# Nanobody design against a Rhizobiaceae MmcQ/YjbR family DNA-binding protein

Target, the MmcQ/YjbR family protein: MTHDEFAALALSLPGAVESAHFGTRDFRAPRIFATLPAPNRAALNFLPDQQALMGEVYGALFAAIPNKWGTRGWTHLHLKDCPHDVAESALTMAWKNVQPR

Starting nanobody, numbered sequentially along the chain: EVQLVESGGGLVQPGGSLRLSCAASGRLDDIFFMAWFRQAPGQEREFVAGIDLNLDIKLYADSVRGRFTNSRDNSKNTLYLQMNSLRAEDTAVYYCAAVRLVPSSGGLSKRLSYYWGQGTLVTVSS

The predicted pose of the binder on its target:
Amino acid sequence: MTHDEFAALALSLPGAVESAHFGTRDFRAPRIFATLPAPNRAALNFLPDQQALMGEVYGALFAAIPNKWGTRGWTHLHLKDCPHDVAESALTMAWKNVQPR
Amino acid sequence: EVQLVESGGGLVQPGGSLRLSCAASGRLDDIFFMAWFRQAPGQEREFVAGIDLNLDIKLYADSVRGRFTNSRDNSKNTLYLQMNSLRAEDTAVYYCAAVRLVPSSGGLSKRLSYYWGQGTLVTVSS
Repeated sequence: MTHDEFAALALSLPGAVESAHFGTRDFRAPRIFATLPAPNRAALNFLPDQQALMGEVYGALFAAIPNKWGTRGWTHLHLKDCPHDVAESALTMAWKNVQPR
Repeated sequence: EVQLVESGGGLVQPGGSLRLSCAASGRLDDIFFMAWFRQAPGQEREFVAGIDLNLDIKLYADSVRGRFTNSRDNSKNTLYLQMNSLRAEDTAVYYCAAVRLVPSSGGLSKRLSYYWGQGTLVTVSS
């Protein structure tokens, strides 16, 4: 999956807008729910239960970010060979986490 | 305290279909994910399909995507797996699972905790 394909999925979610920070593309609705930090890697604003689940189910595709943000749930997604439905599901999970209550 | 009862397994020819059911009962209020796993002889138990109960998001293993469809009833106490275009490699014992999140030892991370059914055998053979 390319960055533009990932971005199209992210921007299809209600209220999603693209921005950037320090040259990294980010997606907000209104808080950041996803970023594109590297050519073959996305980052997702997961909750700890979502990180555990997706790591268990799709362990080759998902890994906790190795820092304090990863401890809070932020998770890398490997974009190479990532199915569209997996990326859609992951983006929906992350998007929901940043919605107003 | 969670009980899971699978049904619907059997013998079917390649290309055939089966529908599995899992009836859940007991204390379900901290269950966030329900799923099907399977185990063939000599293999590790592997994920097949699941549903996130909070978002109603369906997840599939690569090997079954496009052939299997999971769903649940309106009460959310019964999980279904519609298996189409069955192949010999789908032969396994299929287990229903209900999943909750618990603290790890030390309290800084979380892990999945599983309730399992007894399993239902699916045999795909000519």

All structures and outcomes here were computed from models of the binding interface, not measured.

## Design 1: L112I

Binder L112, in CDR3, lay against target A52 and E56. With isoleucine there, the design ranked lower, and the starting sequence remained the current lead. I112 reached the same residues, so its earlier branching may simply have fitted this helix less well.

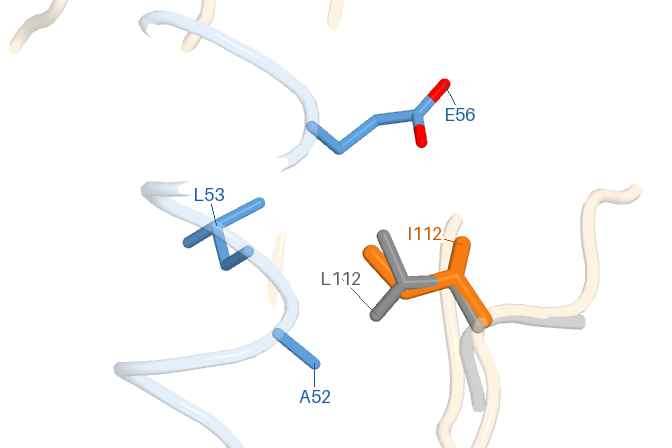
L112I, with the old side chain in gray, the new one in orange and target A52, L53 and E56 in blue. Here and below, any dashes link polar atoms that lie close in one sampled model; the description keeps to bonds found in a majority of the models.

## Design 2: L55W/L112V

Binder L55, in CDR2, touched target M93 and K96, while L112 met target A52 and E56. Replacing both brought a large predicted loss, and neither substitution was kept. W55 retained only target K96, V112 kept its neighbours, and binder K58 gained a backbone hydrogen bond to target S89. Either tryptophan's bulk or valine's shorter reach could have been responsible.

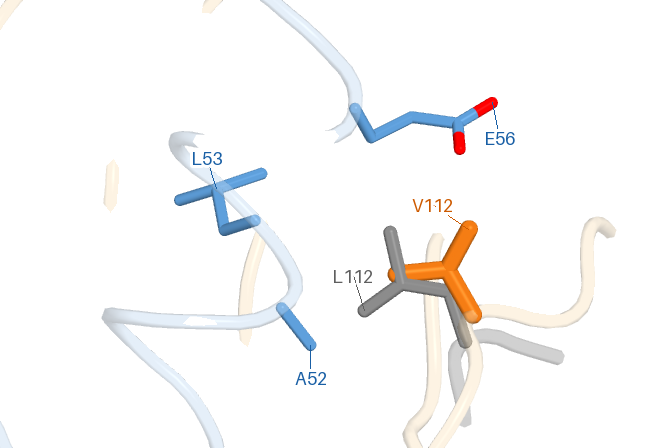
L112V beside target A52, L53 and E56.

## Design 3: L59Y

Binder L59, in CDR2, rested on target M54 and Y58. Tyrosine was predicted to diminish binding sharply, so leucine stayed. The complex could not be modelled reliably, leaving the new contacts unknown; the larger, polar-tipped ring may not have fitted this hydrophobic patch.

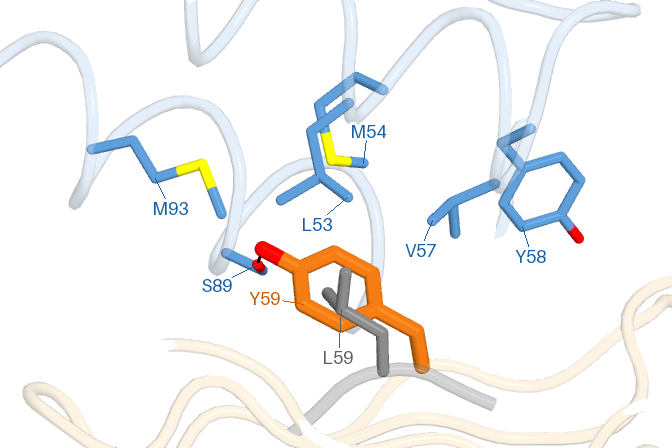
L59Y among target L53, M54, V57, Y58, S89 and M93.

## Design 4: D52L

Binder D52, in CDR2, only grazed target L53 and M93. Leucine was expected to enhance affinity, and this design became the current lead. L52 settled against both residues, probably because a hydrocarbon suited them better than a charged carboxylate. The gain came although binder F33 lost target V57 and binder Y114 lost its hydrogen bond to target E56.

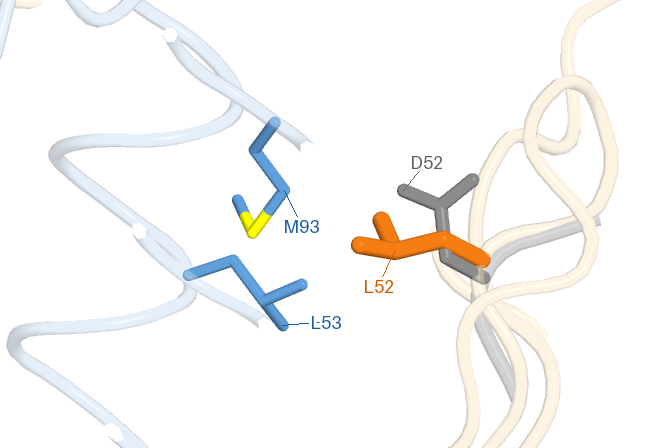
D52L beside target L53 and M93.

## Design 5: N54D

Binder N54, in CDR2, had no lasting contact with the target. Aspartate left predicted binding essentially unchanged and was not adopted. D54 also stayed clear, which likely explained why the added charge mattered little.

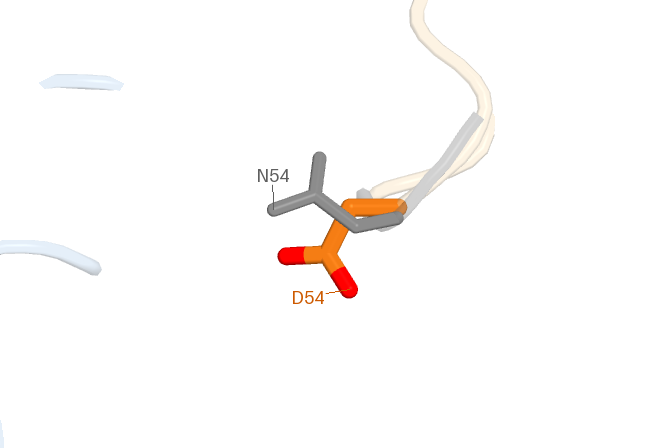
N54D, with no target residue near enough to show.

## Design 6: F32M/L112V

Binder F32, in CDR1, covered target D49 and L53, and binder L112 now spanned target A52, L53 and E56. The pair ranked lower than the current lead and was dropped. M32 kept the same partners and binder F33 regained target V57, but V112 reached only target E56. Thinner coverage of that helix was a plausible cause, though neither substitution was isolated.

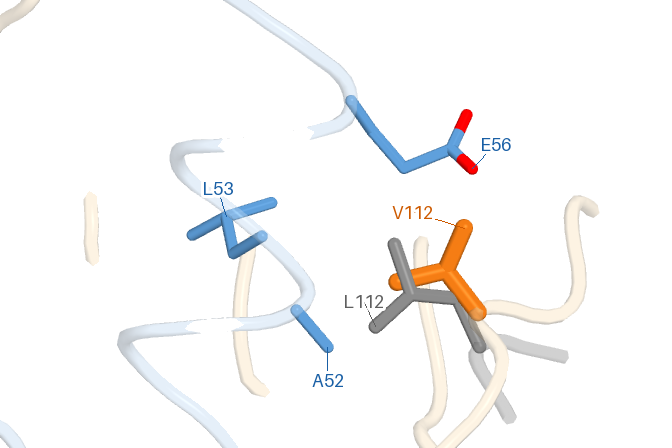
L112V next to target A52, L53 and E56.

## Design 7: L52G/K58V/K110N/Y114F

Binder L52 sat against target L53 and M93. Binder K58 (CDR2) and Y114 (CDR3) brushed target S89 and E56, respectively, while K110 (CDR3) had no stable partner. The set was expected to reduce affinity greatly and was discarded.

G52 lost its contacts, V58 still brushed target S89, N110 grazed target P48 and A52, and F114 leaned on target E56. Nearby, binder L55 traded target K96 for Q50, and binder I57 lost target T92. Removing the hydrophobic side chain at 52 probably contributed, but its share was uncertain.

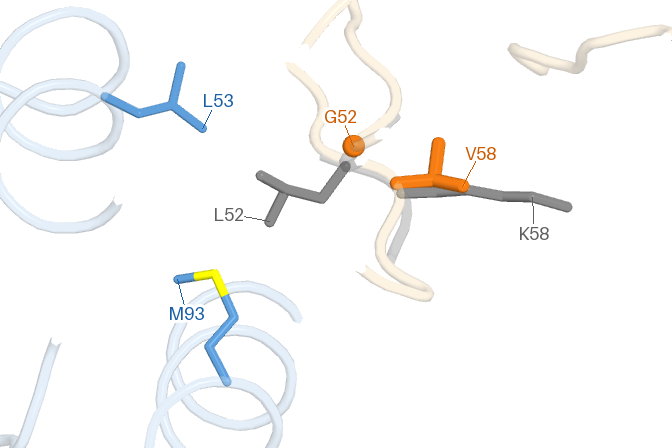
L52G and K58V with target L53 and M93.

## Design 8: F32N/F33I

In CDR1, binder F32 contacted target D49 and L53, and binder F33 also touched L53. A large predicted loss followed their replacement, so both rings stayed. N32 only skimmed target D49, whereas I33 held on to L53. Weaker aromatic packing likely outweighed a restored hydrogen bond from binder Y114 to target E56.

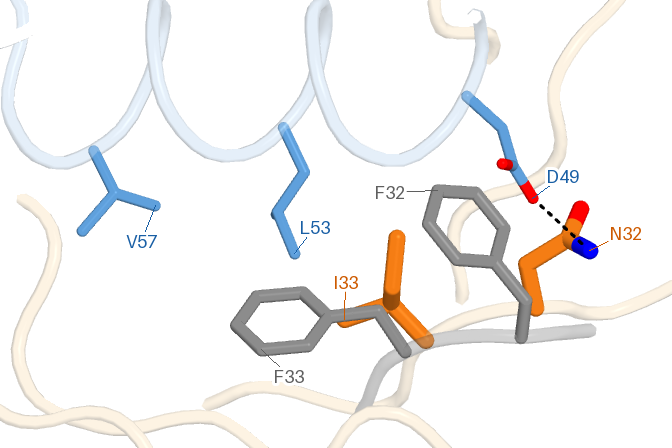
F32N and F33I near target D49, L53 and V57.

## Design 9: L55F/K58P/L59I/S109R

Binder L55 touched target M93 and K96, K58 grazed target S89, L59 met target M54 and Y58, and S109 in CDR3 had no steady partner. This design ranked far lower and was set aside. F55 lost target M93, P58 formed a backbone hydrogen bond to target S89, I59 kept its neighbours, and R109 stayed unengaged. These modest contact changes did not explain so large a drop.

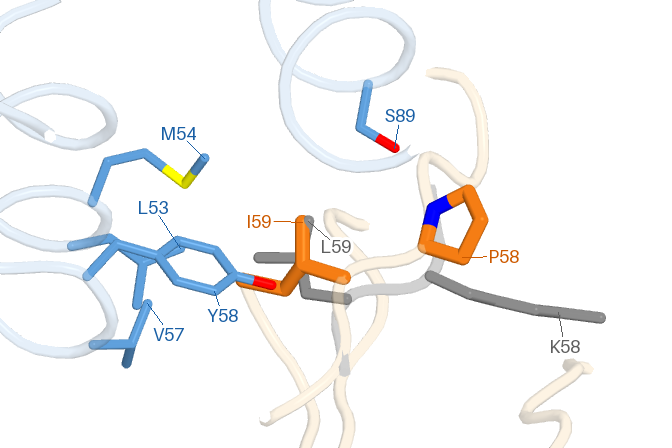
L59I and K58P with target L53, M54, V57, Y58 and S89.

## Design 10: L52F/S104A

Binder L52 lay on target L53 and M93, while S104 in CDR3 made no stable contact. The pair was predicted to boost binding, and both entered the current lead. F52 extended its contacts to target Q50 and M54, and binder L55 and K58 gained backbone hydrogen bonds to target K96 and S89, respectively. A104 remained off the interface, so fuller packing by the ring was the likelier cause, although it was not tested alone.

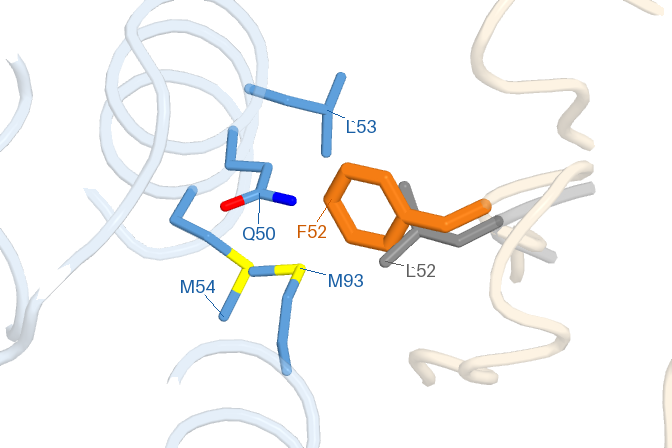
L52F among target Q50, L53, M54 and M93.

## Design 11: D29S/L55Q/L101F/K110F

Binder L55 contacted target M93 and K96, and L101 in CDR3 touched target P48 and D49. Binder D29 (CDR1) and K110 had no regular partners. The result was a predicted gain, and all four substitutions joined the current lead.

Q55 gave up target M93 but kept its packing and backbone hydrogen bond with K96. F101 added target A52, while S29 and F110 stayed unengaged. Broader coverage by F101 may have helped, but no single substitution could be credited.

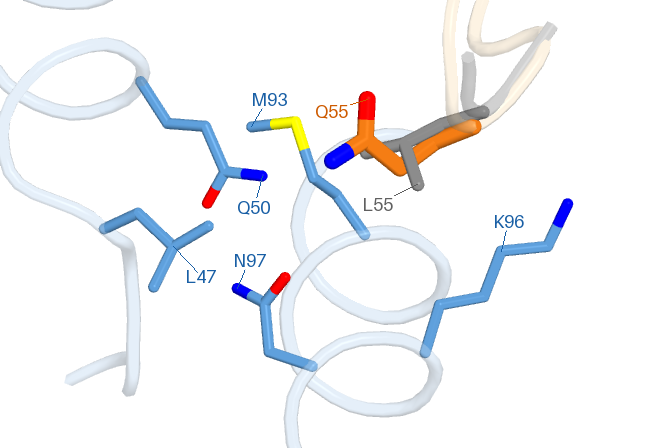
L55Q with target L47, Q50, M93, K96 and N97.

## Design 12: F52L/I57Y

Binder F52 met target Q50, L53, M54 and M93, and I57 in CDR2 lay along target S89, T92 and M93. These substitutions were expected to reduce affinity severely and were rejected. No dependable binding arrangement emerged. Because leucine at 52 had been tolerated earlier, crowding by Y57 was a reasonable but unproven explanation.

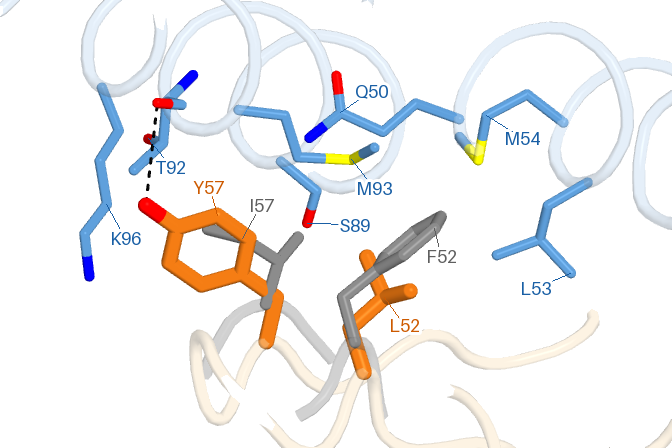
I57Y and F52L with target Q50, L53, M54, S89, T92, M93 and K96.

## Design 13: F101Y/Y114F

Binder F101 covered target P48, D49 and A52, while Y114 lightly touched target E56. The design ranked about level with the current lead, which was retained. Both new rings kept the same contacts, suggesting that neither hydroxyl mattered much.

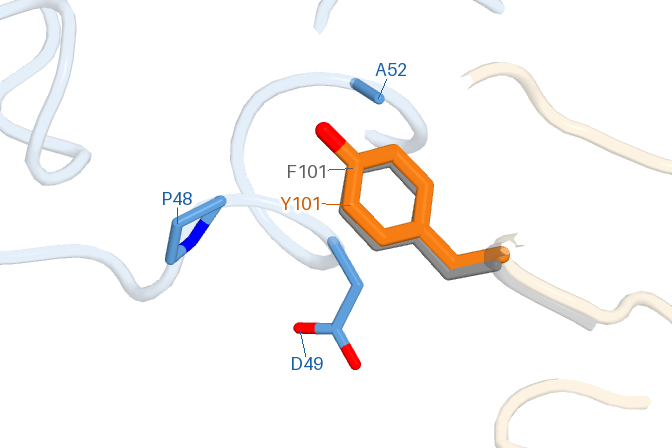
F101Y beside target P48, D49 and A52.

## Design 14: L112E

Binder L112 rested on target A52, L53 and E56. Glutamate produced a large predicted loss and was not kept. E112 still touched target A52 and L53 and hydrogen-bonded to the L53 backbone, but its negative charge sat close to target E56. Repulsion probably outweighed the new bond, and binder F101 also lost target A52.

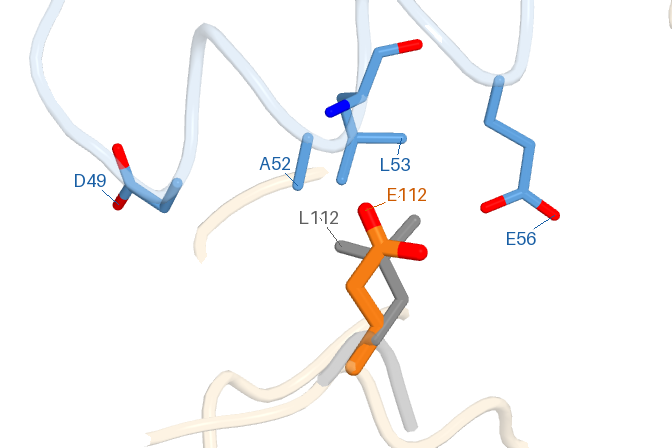
L112E near target D49, A52, L53 and E56.

## Design 15: F32P/F52Y/L112M/Y114E

Binder F32 touched target D49 and L53, and F52 met target Q50, L53, M54 and M93. Binder L112 spanned target A52, L53 and E56, with Y114 grazing the last. The combination was predicted to diminish binding greatly, leaving the current lead in place.

P32 and E114 made no lasting contact, M112 kept only target E56, and Y52 hydrogen-bonded to target D49 but lost M54. Among other shifts, binder Q55 lost its backbone hydrogen bond to target K96. Reduced hydrophobic packing at several positions was the likely cost.

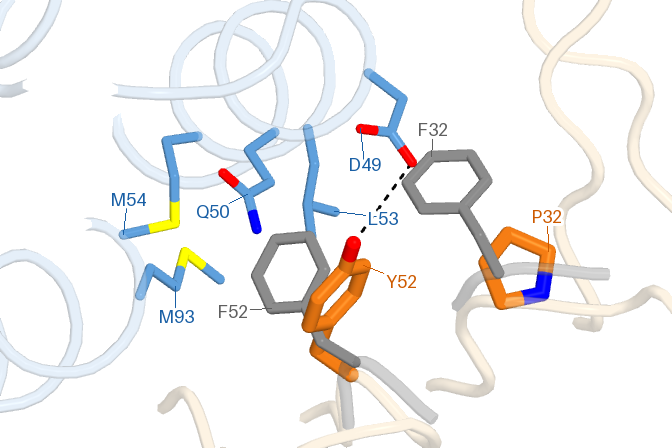
F52Y and F32P with target D49, Q50, L53, M54 and M93.

## Design 16: Q55L/R100K

Binder Q55 lay against target K96 and formed a backbone hydrogen bond with it; R100 in CDR3 had no stable contact. Predicted affinity hardly moved, and neither substitution was adopted. L55 kept those interactions and recovered target M93, while K100 stayed clear, suggesting that touching M93 from this position added little.

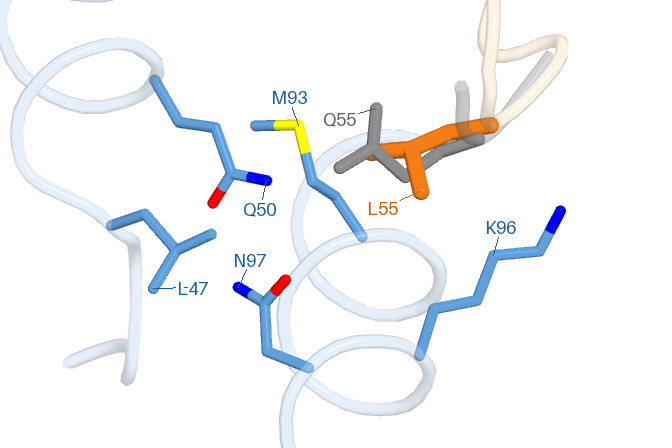
Q55L with target L47, Q50, M93, K96 and N97.

## Final design

Design 11 was the best overall, carrying D29S/D52F/L55Q/L101F/S104A/K110F relative to the start. It ranked far higher than the starting nanobody, and its interface was predicted with confidence.

Final sequence: EVQLVESGGGLVQPGGSLRLSCAASGRLSDIFFMAWFRQAPGQEREFVAGIFLNQDIKLYADSVRGRFTNSRDNSKNTLYLQMNSLRAEDTAVYYCAAVRFVPASGGLSFRLSYYWGQGTLVTVSS

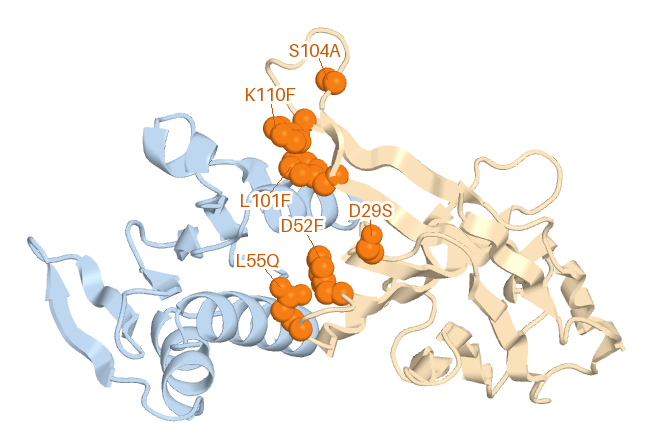
The final complex, with the target in pale blue, the binder in pale orange and side chains that differ from the start as orange spheres.

## What this target wants from a binder

The predictions favored hydrophobic coverage of the target helices around L53, M54 and M93. At binder position 52, leucine outranked aspartate, and the best designs had phenylalanine. Leucine was preferred at 112, beside target A52 and E56, and at 59, against target M54 and Y58. Binder F32, F33, I57 and an aromatic ring at 101 completed the packing, though their evidence came from combined substitutions. Position 55 accepted glutamine or leucine.

Binder Q55, K58 and Y60 supplied backbone hydrogen bonds. In the framework, F47 touched target V57 and R65 formed a salt bridge with target D85, but neither was varied.

The predictions argued against acidic residues at binder positions 52 and 112, β-branched residues at 112, and tyrosine at 59. Less certainly, they disfavored aromatic rings at 55 or 57 and replacing F32. New hydrogen bonds did not rescue designs that lost packing or brought like charges together.